# Designing a nanobody against a DUF4168 domain-containing protein

The target, a DUF4168 domain-containing protein from Hymenobacteraceae: MMNTLLKNLLICAGLLLTLAAQGQDLKNNPRLQERLLQVKLREIQKTLMLSDDKMKALTPIYKRYDNEITTIHKNRQVKGQGTNINNLTSEEADKLVVQQLDNAVKMSTVRKNYYSEFKTVLTPQQVMAMFRAEAQIRRRVMMEMRRRLENRTK

The starting nanobody, numbered sequentially along its chain: QVKLEESGGGLVQAGRSLRLSCAASEHTYSIISMGWFRQAPGKERESVAVIMGSDGIISYADSVKGRFTISRDNAKKTLYLQMNSLKPEDTAVYYCAAVYDEDILEFSWGQGTQVTVSS

Structure prediction before any mutation:
């Protein structure tokens, strides 16, 4: 039994996993992965209005953070990925909800652990702005992945 | 053609106030973030106050926190900096800056306005 909020969170997670699976061979491409990281870094510098010196200091911290976050996202791929949620049994839905909640805890833990390192370069307000923009940054990254896939098919 | 024009600088006595304005003339792109930067003689340009992203999150440099207030009037496309309790250390050329929703990372800068704070 899922409420509307849990259904929406599951739908969003399923869509992200589906898009990641569609580009899985491309995700193992080192040049594409570096390109996606550079898109994220550019969007952060623009949003936070960081100087080049501050951005140079932030980049190694963000690369490690992003690697840990991305690993958690990859590990969210479970049975039922790509399946219509209305076809799930209650047992399958329960398993997906539990796994999604576990991953949310992991994500929050990573953010908490890196917050002290981010503060060596950023103000707390800049860290807040970076975290709030994360969904928009992820959307931009997914659009870049679609652009790359479209260019390869043409 | 985006132009940023600063005004409101001048010479003031320590402890007094100034209000800087920055008018954005014409632009075809959405502004993501805006801010005030300053450059004192012999120093590098530094961030003073910025308004970041669609949520409008504000960050201040530690040296101005509690004394300066940044604000934006989106209808007039104008950015403000209220500078209270001015100190001689605030003497600098103050620049308005904006970044836009486009692929190129490029700050748009104003020409700058001089603020001089005497003892």
């Amino acid at each position: 039994m899922m409420n509307t909020l849990l259904k929406n969170l599951l739908i969003c997670a399923g869509l992200l996993l589906t898009l990641a699976a569609q580009g899985q061979d491309l995700k193992n491409n080192p040049r594409l992965q570096e390109r996606l990281l550079q898109v994220k870094l550019r969007e952060i510098q623009k949003t936070l209005m960081l100087s080049d010196d501050k951005m140079k200091a932030l980049t190694p911290i963000y690369k490690r953070y992003d690697n840990e976050i991305t690993t958690i996202h990859k590990n969210r791929q479970v049975k039922g990925q790509g399946t219509n949620i209305n076809n799930l049994t209650s047992e399958e839905a329960d398993k997906l909800v539990v796994q999604q909640l576990d991953n949310a805890v992991k994500m929050s833990t990573v953010r908490k652990n890196y917050y002290s390192e981010f503060k060596t370069v950023l103000t707390p307000q800049q860290v807040m702005a970076m975290f709030r923009a994360e969904a928009q940054i992820r959307r931009r990254v997914m659009m870049e992945m679609r652009r790359r896939l479209e260019n390869r098919t043409k | 053609q985006v132009k940023l024009e600063e005004s409101g600088g001048g010479l003031v006595q320590a402890g007094r106030s100034l209000r800087l304005s920055c008018a954005a003339s014409e632009h075809t792109y959405s502004i993501i973030s805006m801010g005030w930067f300053r450059q004192a003689p012999g120093k590098e340009r530094e961030s003073v106050a910025v308004i970041m992203g669609s949520d409008g999150i504000i960050s201040y440099a530690d040296s101005v926190k509690g004394r300066f207030t940044i604000s934006r009037d989106n209808a007039k496309k104008t950015l403000y900096l209220q500078m209270n309790s001015l100190k001689p250390e605030d003497t600098a050329v103050y620049y308005c800056a904006a970044v836009y929703d486009e692929d190129i990372l490029e700050f748009s800068w104003g020409q700058g306005t001089q603020v001089t704070v005497s003892s």

All structures and binding effects described here are computed, not measured.

## I57S/D103P/F107V

In the binder's CDR2, I57 lies against target Q125, M128, A129 and R132. In CDR3, the backbone of D103 hydrogen-bonds to target R42, and F107 rests on target M49. Is I57S/D103P/F107V predicted to bind better than the starting design, worse, or the same?

Far worse, so the starting design stays. The candidate has no reliable pose. Serine and valine offer less hydrophobic surface and proline constrains the backbone, but no single substitution can be blamed.

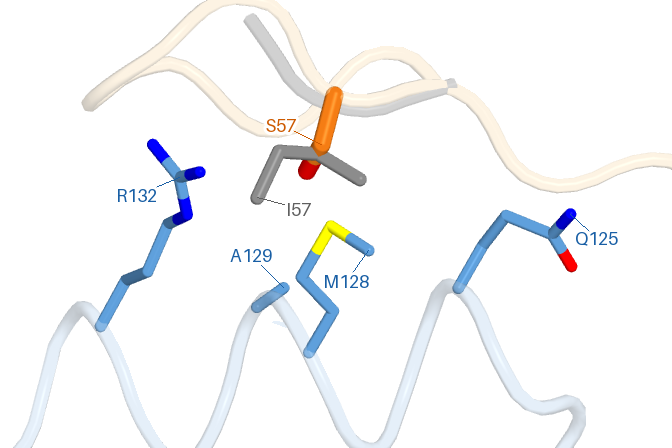
I57S near target Q125, M128, A129 and R132, with the candidate laid onto the earlier pose (old side chain gray, new one orange, target residues blue). Each close-up shows one of several predicted models, with close polar atoms joined by dashes; a bond that most other predictions lack is treated as absent in the text.

## M52F

The binder's M52, in CDR2, nestles among target T47, L48, Q126 and A129. Does M52F hurt predicted binding?

Yes, severely, and M52 is kept. The model cannot place this candidate with confidence. Both side chains are hydrophobic, so shape is the likely problem: methionine can bend into a space that a rigid ring may not fit.

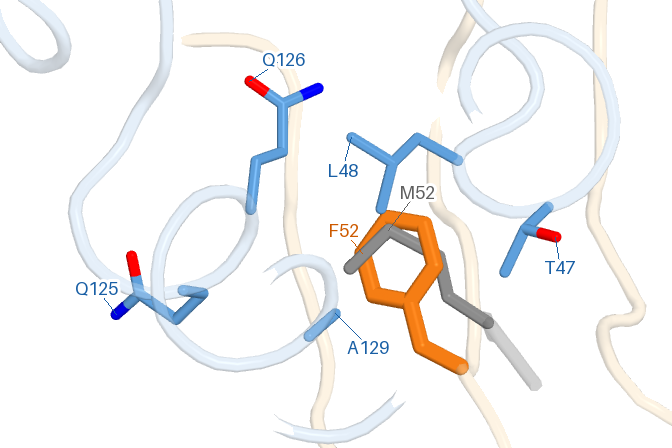
M52F with target T47, L48, Q125, Q126 and A129.

## D55W/L105Y/F107Y

The binder's D55, in CDR2, forms a salt bridge with target R132. In CDR3, L105 contacts target Q45 and K46, and F107 contacts target M49. Is D55W/L105Y/F107Y bad news for binding?

No, good news: predicted binding rises, and this becomes the best design so far. W55 spreads over target T47, R132 and A133. Y107 still touches M49 and adds a hydrogen bond to its backbone, while Y105 finds no consistent partner.

The gain comes despite losing both the R132 salt bridge and the one between binder D101 and target R140. Broader packing and the new hydrogen bond may outweigh exposed charge pairs, though the credit belongs to the set.

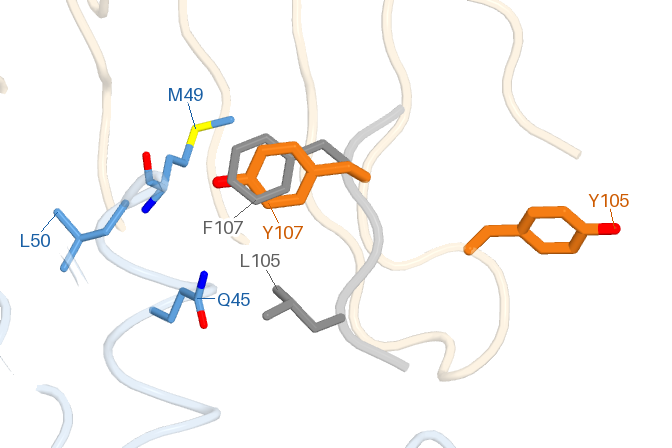
L105Y and F107Y near target Q45, M49 and L50, with the old binder laid onto the new pose.

## W55E/D103L/Y107L

The binder's W55 covers target T47, R132 and A133, the backbone of D103 now hydrogen-bonds to target T4, and Y107 holds target M49. Is W55E/D103L/Y107L an improvement over the best design so far?

No, it is a predicted step backward and is dropped. E55 restores a salt bridge to target R132 and L103 meets target L6, but L107 only grazes M49. The new contacts probably fail to repay the loss of the aromatic side chains, although the individual effects cannot be separated.

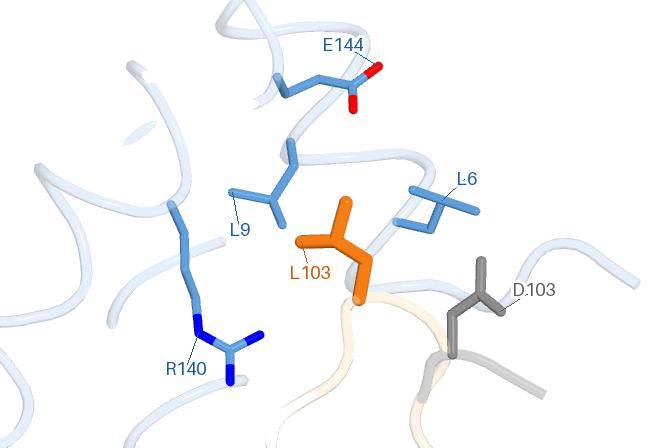
D103L near target L6, L9, R140 and E144, with the old binder laid onto the new pose.

## S59N

The binder's S59, in CDR2, hydrogen-bonds to T123 in a target loop. Is S59N predicted to bind better than the best design so far, worse, or the same?

Better, and it is carried forward. N59 keeps the hydrogen bond and also settles against target T123 and Q126. Asparagine seems to have the reach to fill this polar spot while keeping its bonding partner.

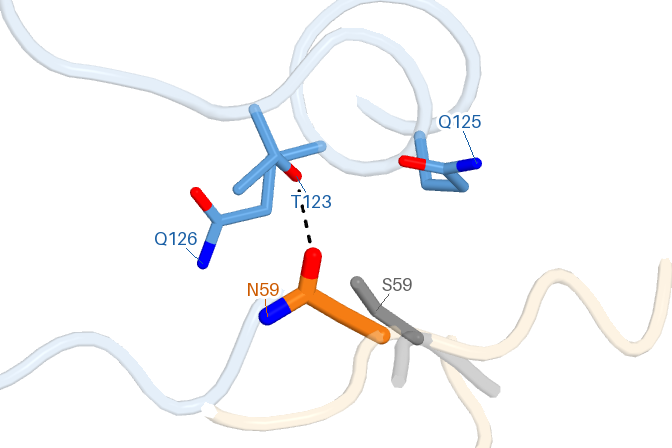
S59N with target T123, Q125 and Q126.

## I58L

The binder's I58, in CDR2, only brushes target Q125. Does I58L hurt binding?

No, predicted binding is essentially unchanged, and I58 stays. Leucine makes the same marginal contact. Swapping similar side chains probably matters little where the target is almost out of reach.

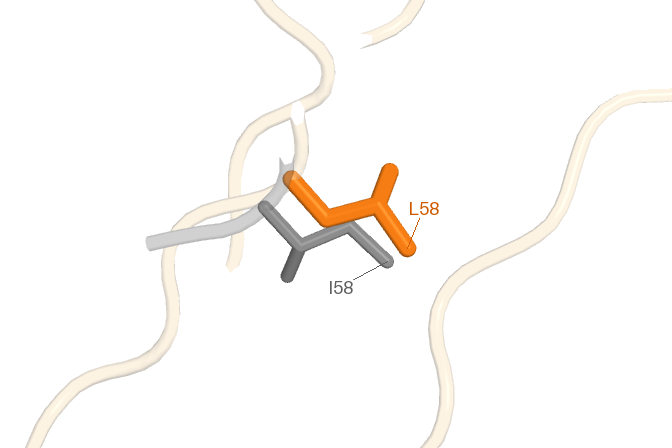
I58L, with no target residue close enough to be drawn.

## S33A

In CDR1, the binder's S33 hydrogen-bonds to the backbone of target T47 and touches target M49. Is S33A bad news for binding?

Yes, predicted binding suffers greatly, and serine is retained. No dependable pose emerges. Alanine differs only in lacking the hydroxyl, which suggests that the bond to the target backbone is an important anchor.

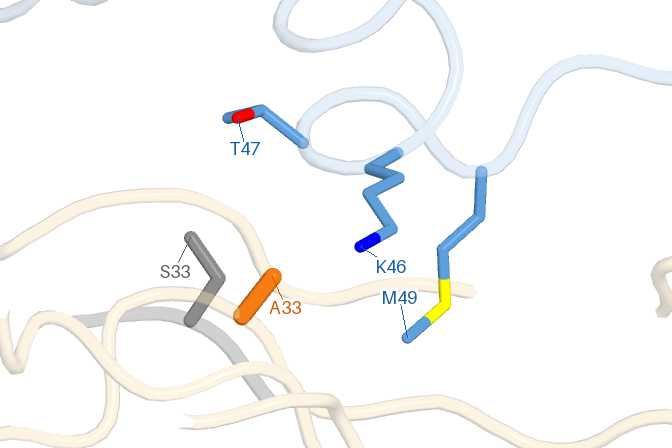
S33A with target K46, T47 and M49.

## G53N

The binder's G53, in CDR2, makes only faint contact with target T47. Is G53N an improvement over the best design so far?

No, it is a large predicted step backward and is discarded. N53 just skims target T47 and A129, while binder W55 loses its contact with T47. A side chain here may crowd the loop or disfavor a backbone shape that glycine allows.

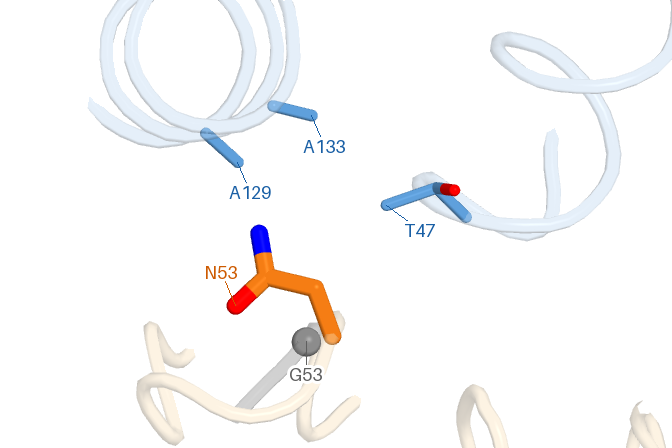
G53N with target T47, A129 and A133.

## V99D

The binder's V99, in CDR3, sits against target K46 and M49. Is V99D predicted to bind better than the best design so far, worse, or the same?

Far worse, with no trustworthy pose, so V99 remains. A nearby lysine might seem to invite an acid, but valine probably fits snugly against methionine and the hydrocarbon part of lysine. Burying a charge there would be costly.

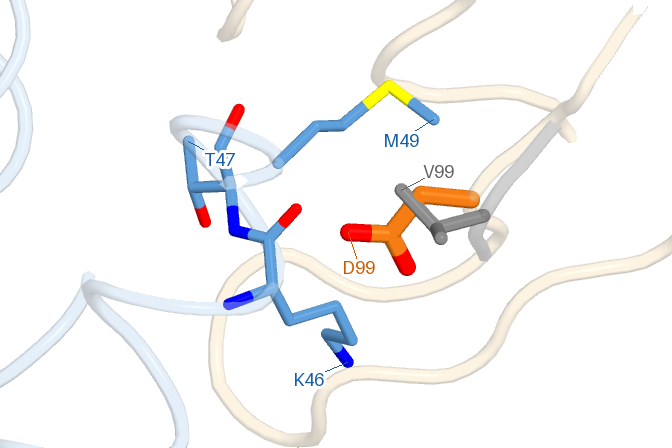
V99D near target K46, T47 and M49, with the candidate laid onto the earlier pose.

## G53D

The binder's G53 lies at the edge of target T47, close in sequence to binder W55. Does G53D hurt predicted binding?

Yes, badly, and it is not adopted. The aspartate hardly touches T47, and W55 comes away from target T47 and A133. A new hydrogen bond from binder D101 to target N3 does not compensate. As with asparagine, the cost seems to come from disturbing the surrounding loop.

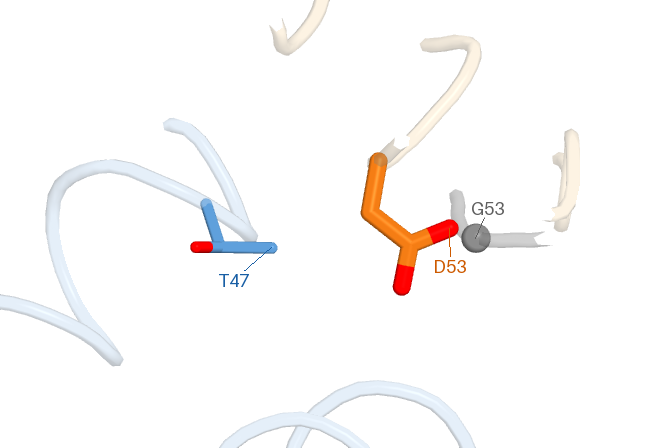
G53D with target T47.

## N59Q

The binder's N59 hydrogen-bonds to target T123 and lies against both T123 and Q126. Is N59Q bad news for binding?

Yes, predicted binding suffers, and N59 stays. Glutamine preserves the interactions with T123 but loses Q126. The amide chemistry is the same, so length probably decides the fit: serine falls short and glutamine overshoots.

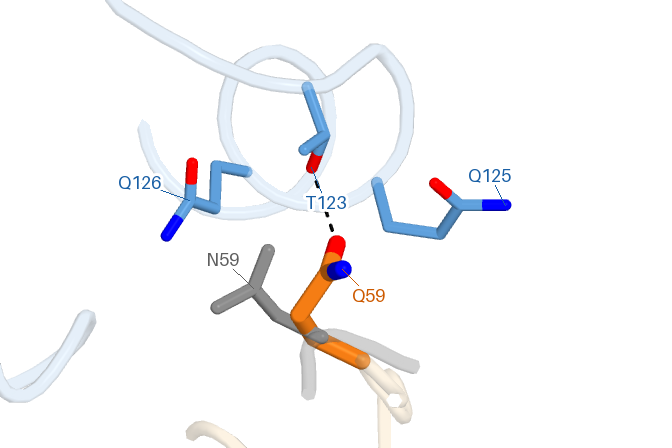
N59Q with target T123, Q125 and Q126.

## Y105D

In the best design so far, the binder's Y105 leans on target K46. Is Y105D an improvement?

No, it is predicted to be on par, and tyrosine is kept. D105 forms a salt bridge with target R42 instead. With basic residues along this target helix, a charge pair and aromatic packing appear to be worth about the same.

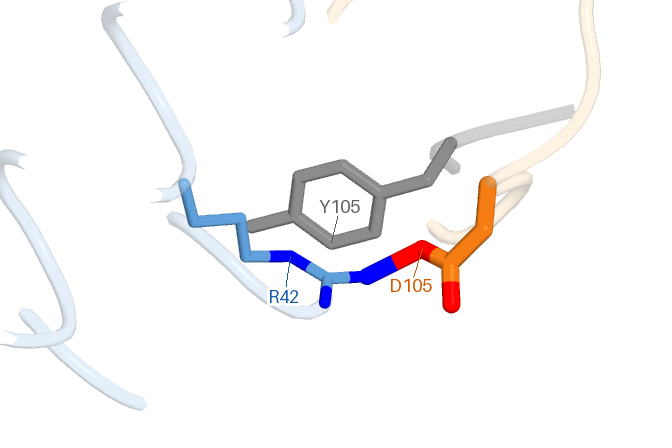
Y105D near target R42, with the old binder laid onto the new pose.

## I104T

The binder's I104, in CDR3, scarcely reaches target K46. Is I104T predicted to bind better than the best design so far, worse, or the same?

Better, and it becomes the best design so far. T104 contacts target M2, while binder Y105 gains a backbone hydrogen bond to target K46 and binder Y107 now touches K46 too. The smaller, more polar residue may help mainly by letting its neighbors settle onto that lysine.

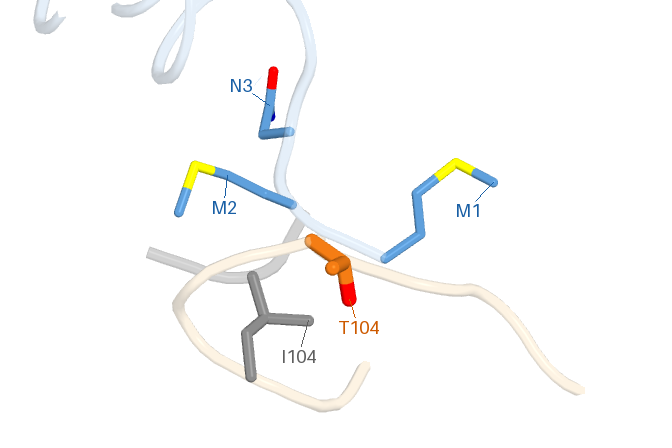
I104T with target M1, M2 and N3.

## T104W

The binder's T104 rests against M2, at the target's N-terminus. Does T104W hurt predicted binding?

Yes, it does, so threonine stays. W104 contacts target T4, and binder D103 gains a backbone hydrogen bond to target K46, but Y105 and Y107 both stop packing against K46. The bulky ring probably rearranges CDR3 at the expense of those contacts.

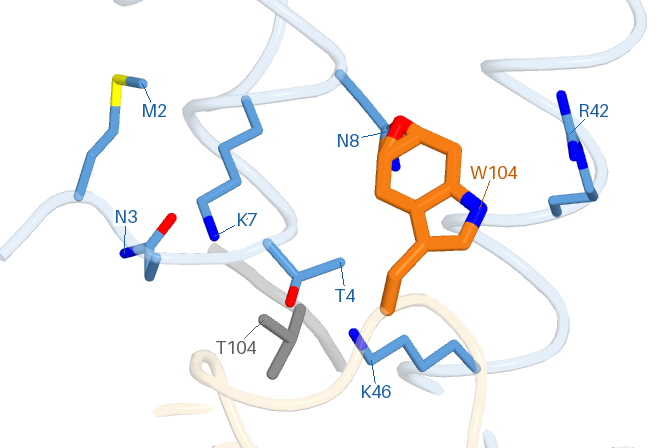
T104W with target residues including M2, T4, R42 and K46.

## G53A

The binder's G53 sits just within reach of target T47, and alanine adds only a methyl group. Is G53A bad news for binding?

Yes, predicted binding falls sharply, and glycine is kept. The model finds no convincing pose. Since even a small, uncharged side chain fails, tight space or backbone geometry is a likelier explanation than polarity.

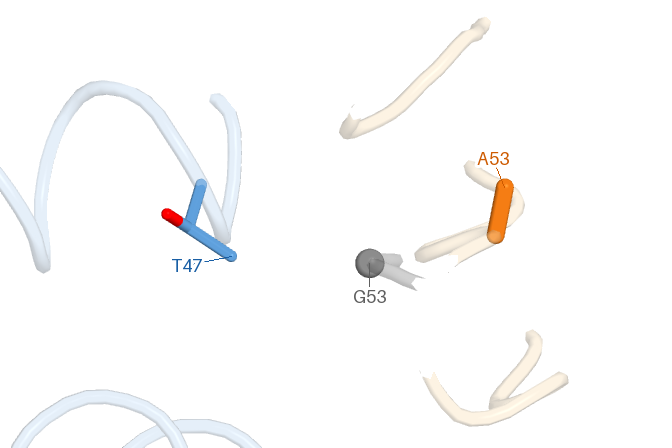
G53A with target T47.

## V50S

The binder's V50, in CDR2, presses against target M49. Is V50S an improvement over the best design so far?

No, it is a large predicted step backward, and V50 remains. Serine makes only glancing contact with M49, and binder Y105 loses a hydrogen bond to target E43. A small polar residue probably leaves a gap in the hydrophobic lining around the methionine.

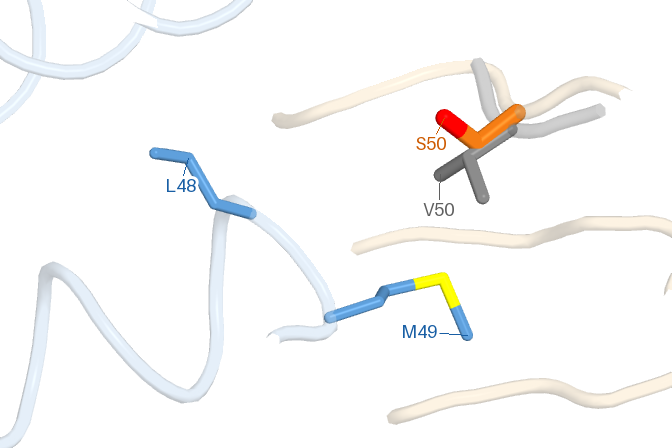
V50S with target L48 and M49.

## V99I

The binder's V99 touches both K46 and M49 of the target. Is V99I predicted to bind better than the best design so far, worse, or the same?

Far worse, so valine stays. I99 keeps K46 but loses M49. Binder I32 gains contact with K46 and binder E44 moves away from the like-charged target D53, yet W55 loses target Q136 and Y105 loses its bond to target E43. One extra carbon seems enough to unsettle the interface, suggesting that size matters here as well as hydrophobicity.

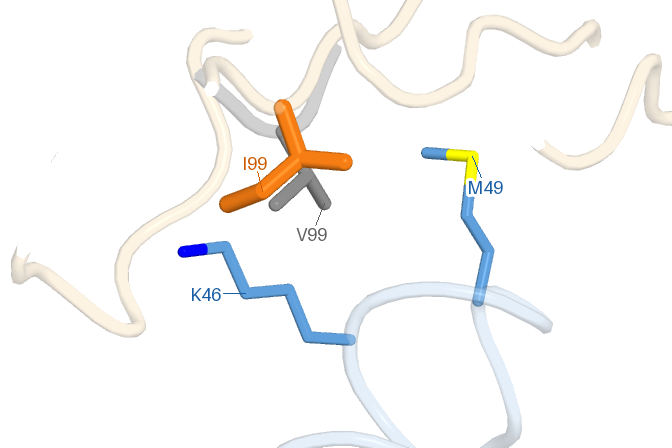
V99I with target K46 and M49.

## G53S

The binder's G53 has only its slight contact with target T47. Does G53S hurt predicted binding?

Yes, heavily, and it is set aside. S53 still only grazes T47, but the pose shifts. Binder W55 loses target T47 and Q136, and Y105 loses its backbone hydrogen bond to target K46. Every replacement tried here fares far worse, suggesting that the loop depends on glycine's small size or conformational freedom.

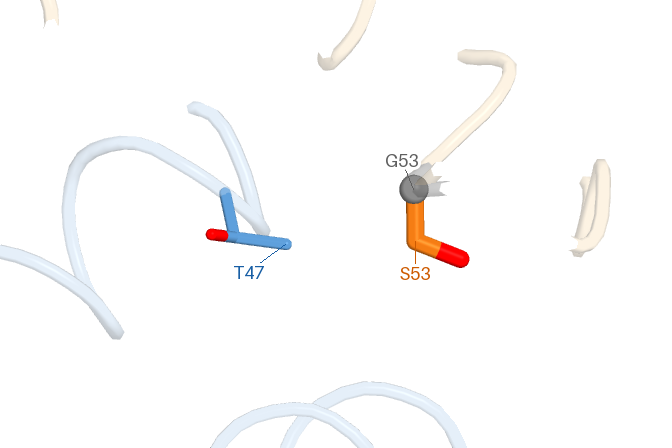
G53S with target T47.

## The best design overall

The best design carries D55W/S59N/I104T/L105Y/F107Y. It is predicted to bind far better than the starting nanobody, and its interface is modelled with confidence.

Its sequence: QVKLEESGGGLVQAGRSLRLSCAASEHTYSIISMGWFRQAPGKERESVAVIMGSWGIINYADSVKGRFTISRDNAKKTLYLQMNSLKPEDTAVYYCAAVYDEDTYEYSWGQGTQVTVSS

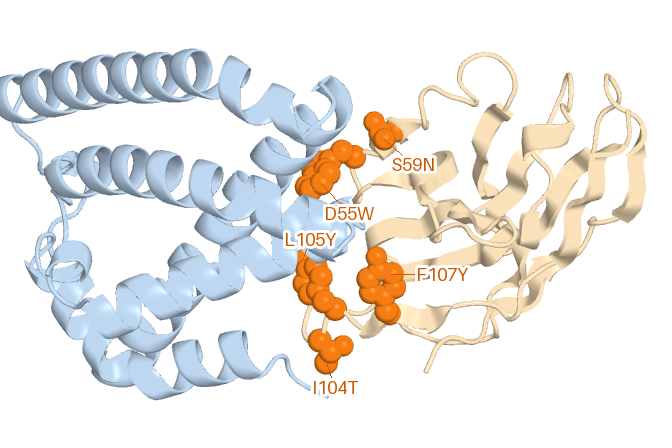
The whole final complex, with the target pale blue, the binder pale orange and the side chains that differ from the start shown as orange spheres.

## What this target wants from a binder

The predictions favor a close fit around target K46, T47 and M49. Binder F37, V50, V99 and Y107 surround M49, and S33 hydrogen-bonds to the backbone of T47. Position 33 appears to need its hydroxyl, position 50 a hydrophobic side chain, and position 99 a nonpolar one of valine's size.

Along the target surface from T123 to Q136, the favored binder residues are a flexible methionine at 52 and a medium-length amide at 59, with glycine at 53 probably shaping the loop. W55 and I57 supply broad packing there, though they, like Y107, are tested only alongside other substitutions. In CDR3, a compact threonine at 104 seems to let the tyrosines engage target K46. There is some freedom at binder position 105, which accepts tyrosine or aspartate, and at 58, which accepts isoleucine or leucine.

The predictions argue against any side chain at binder position 53, a rigid ring at 52, extra bulk at 99 or 104, and polar replacements for the valines beside target M49. On this target they favor preserving snug packing and well-placed hydrogen bonds over adding salt bridges.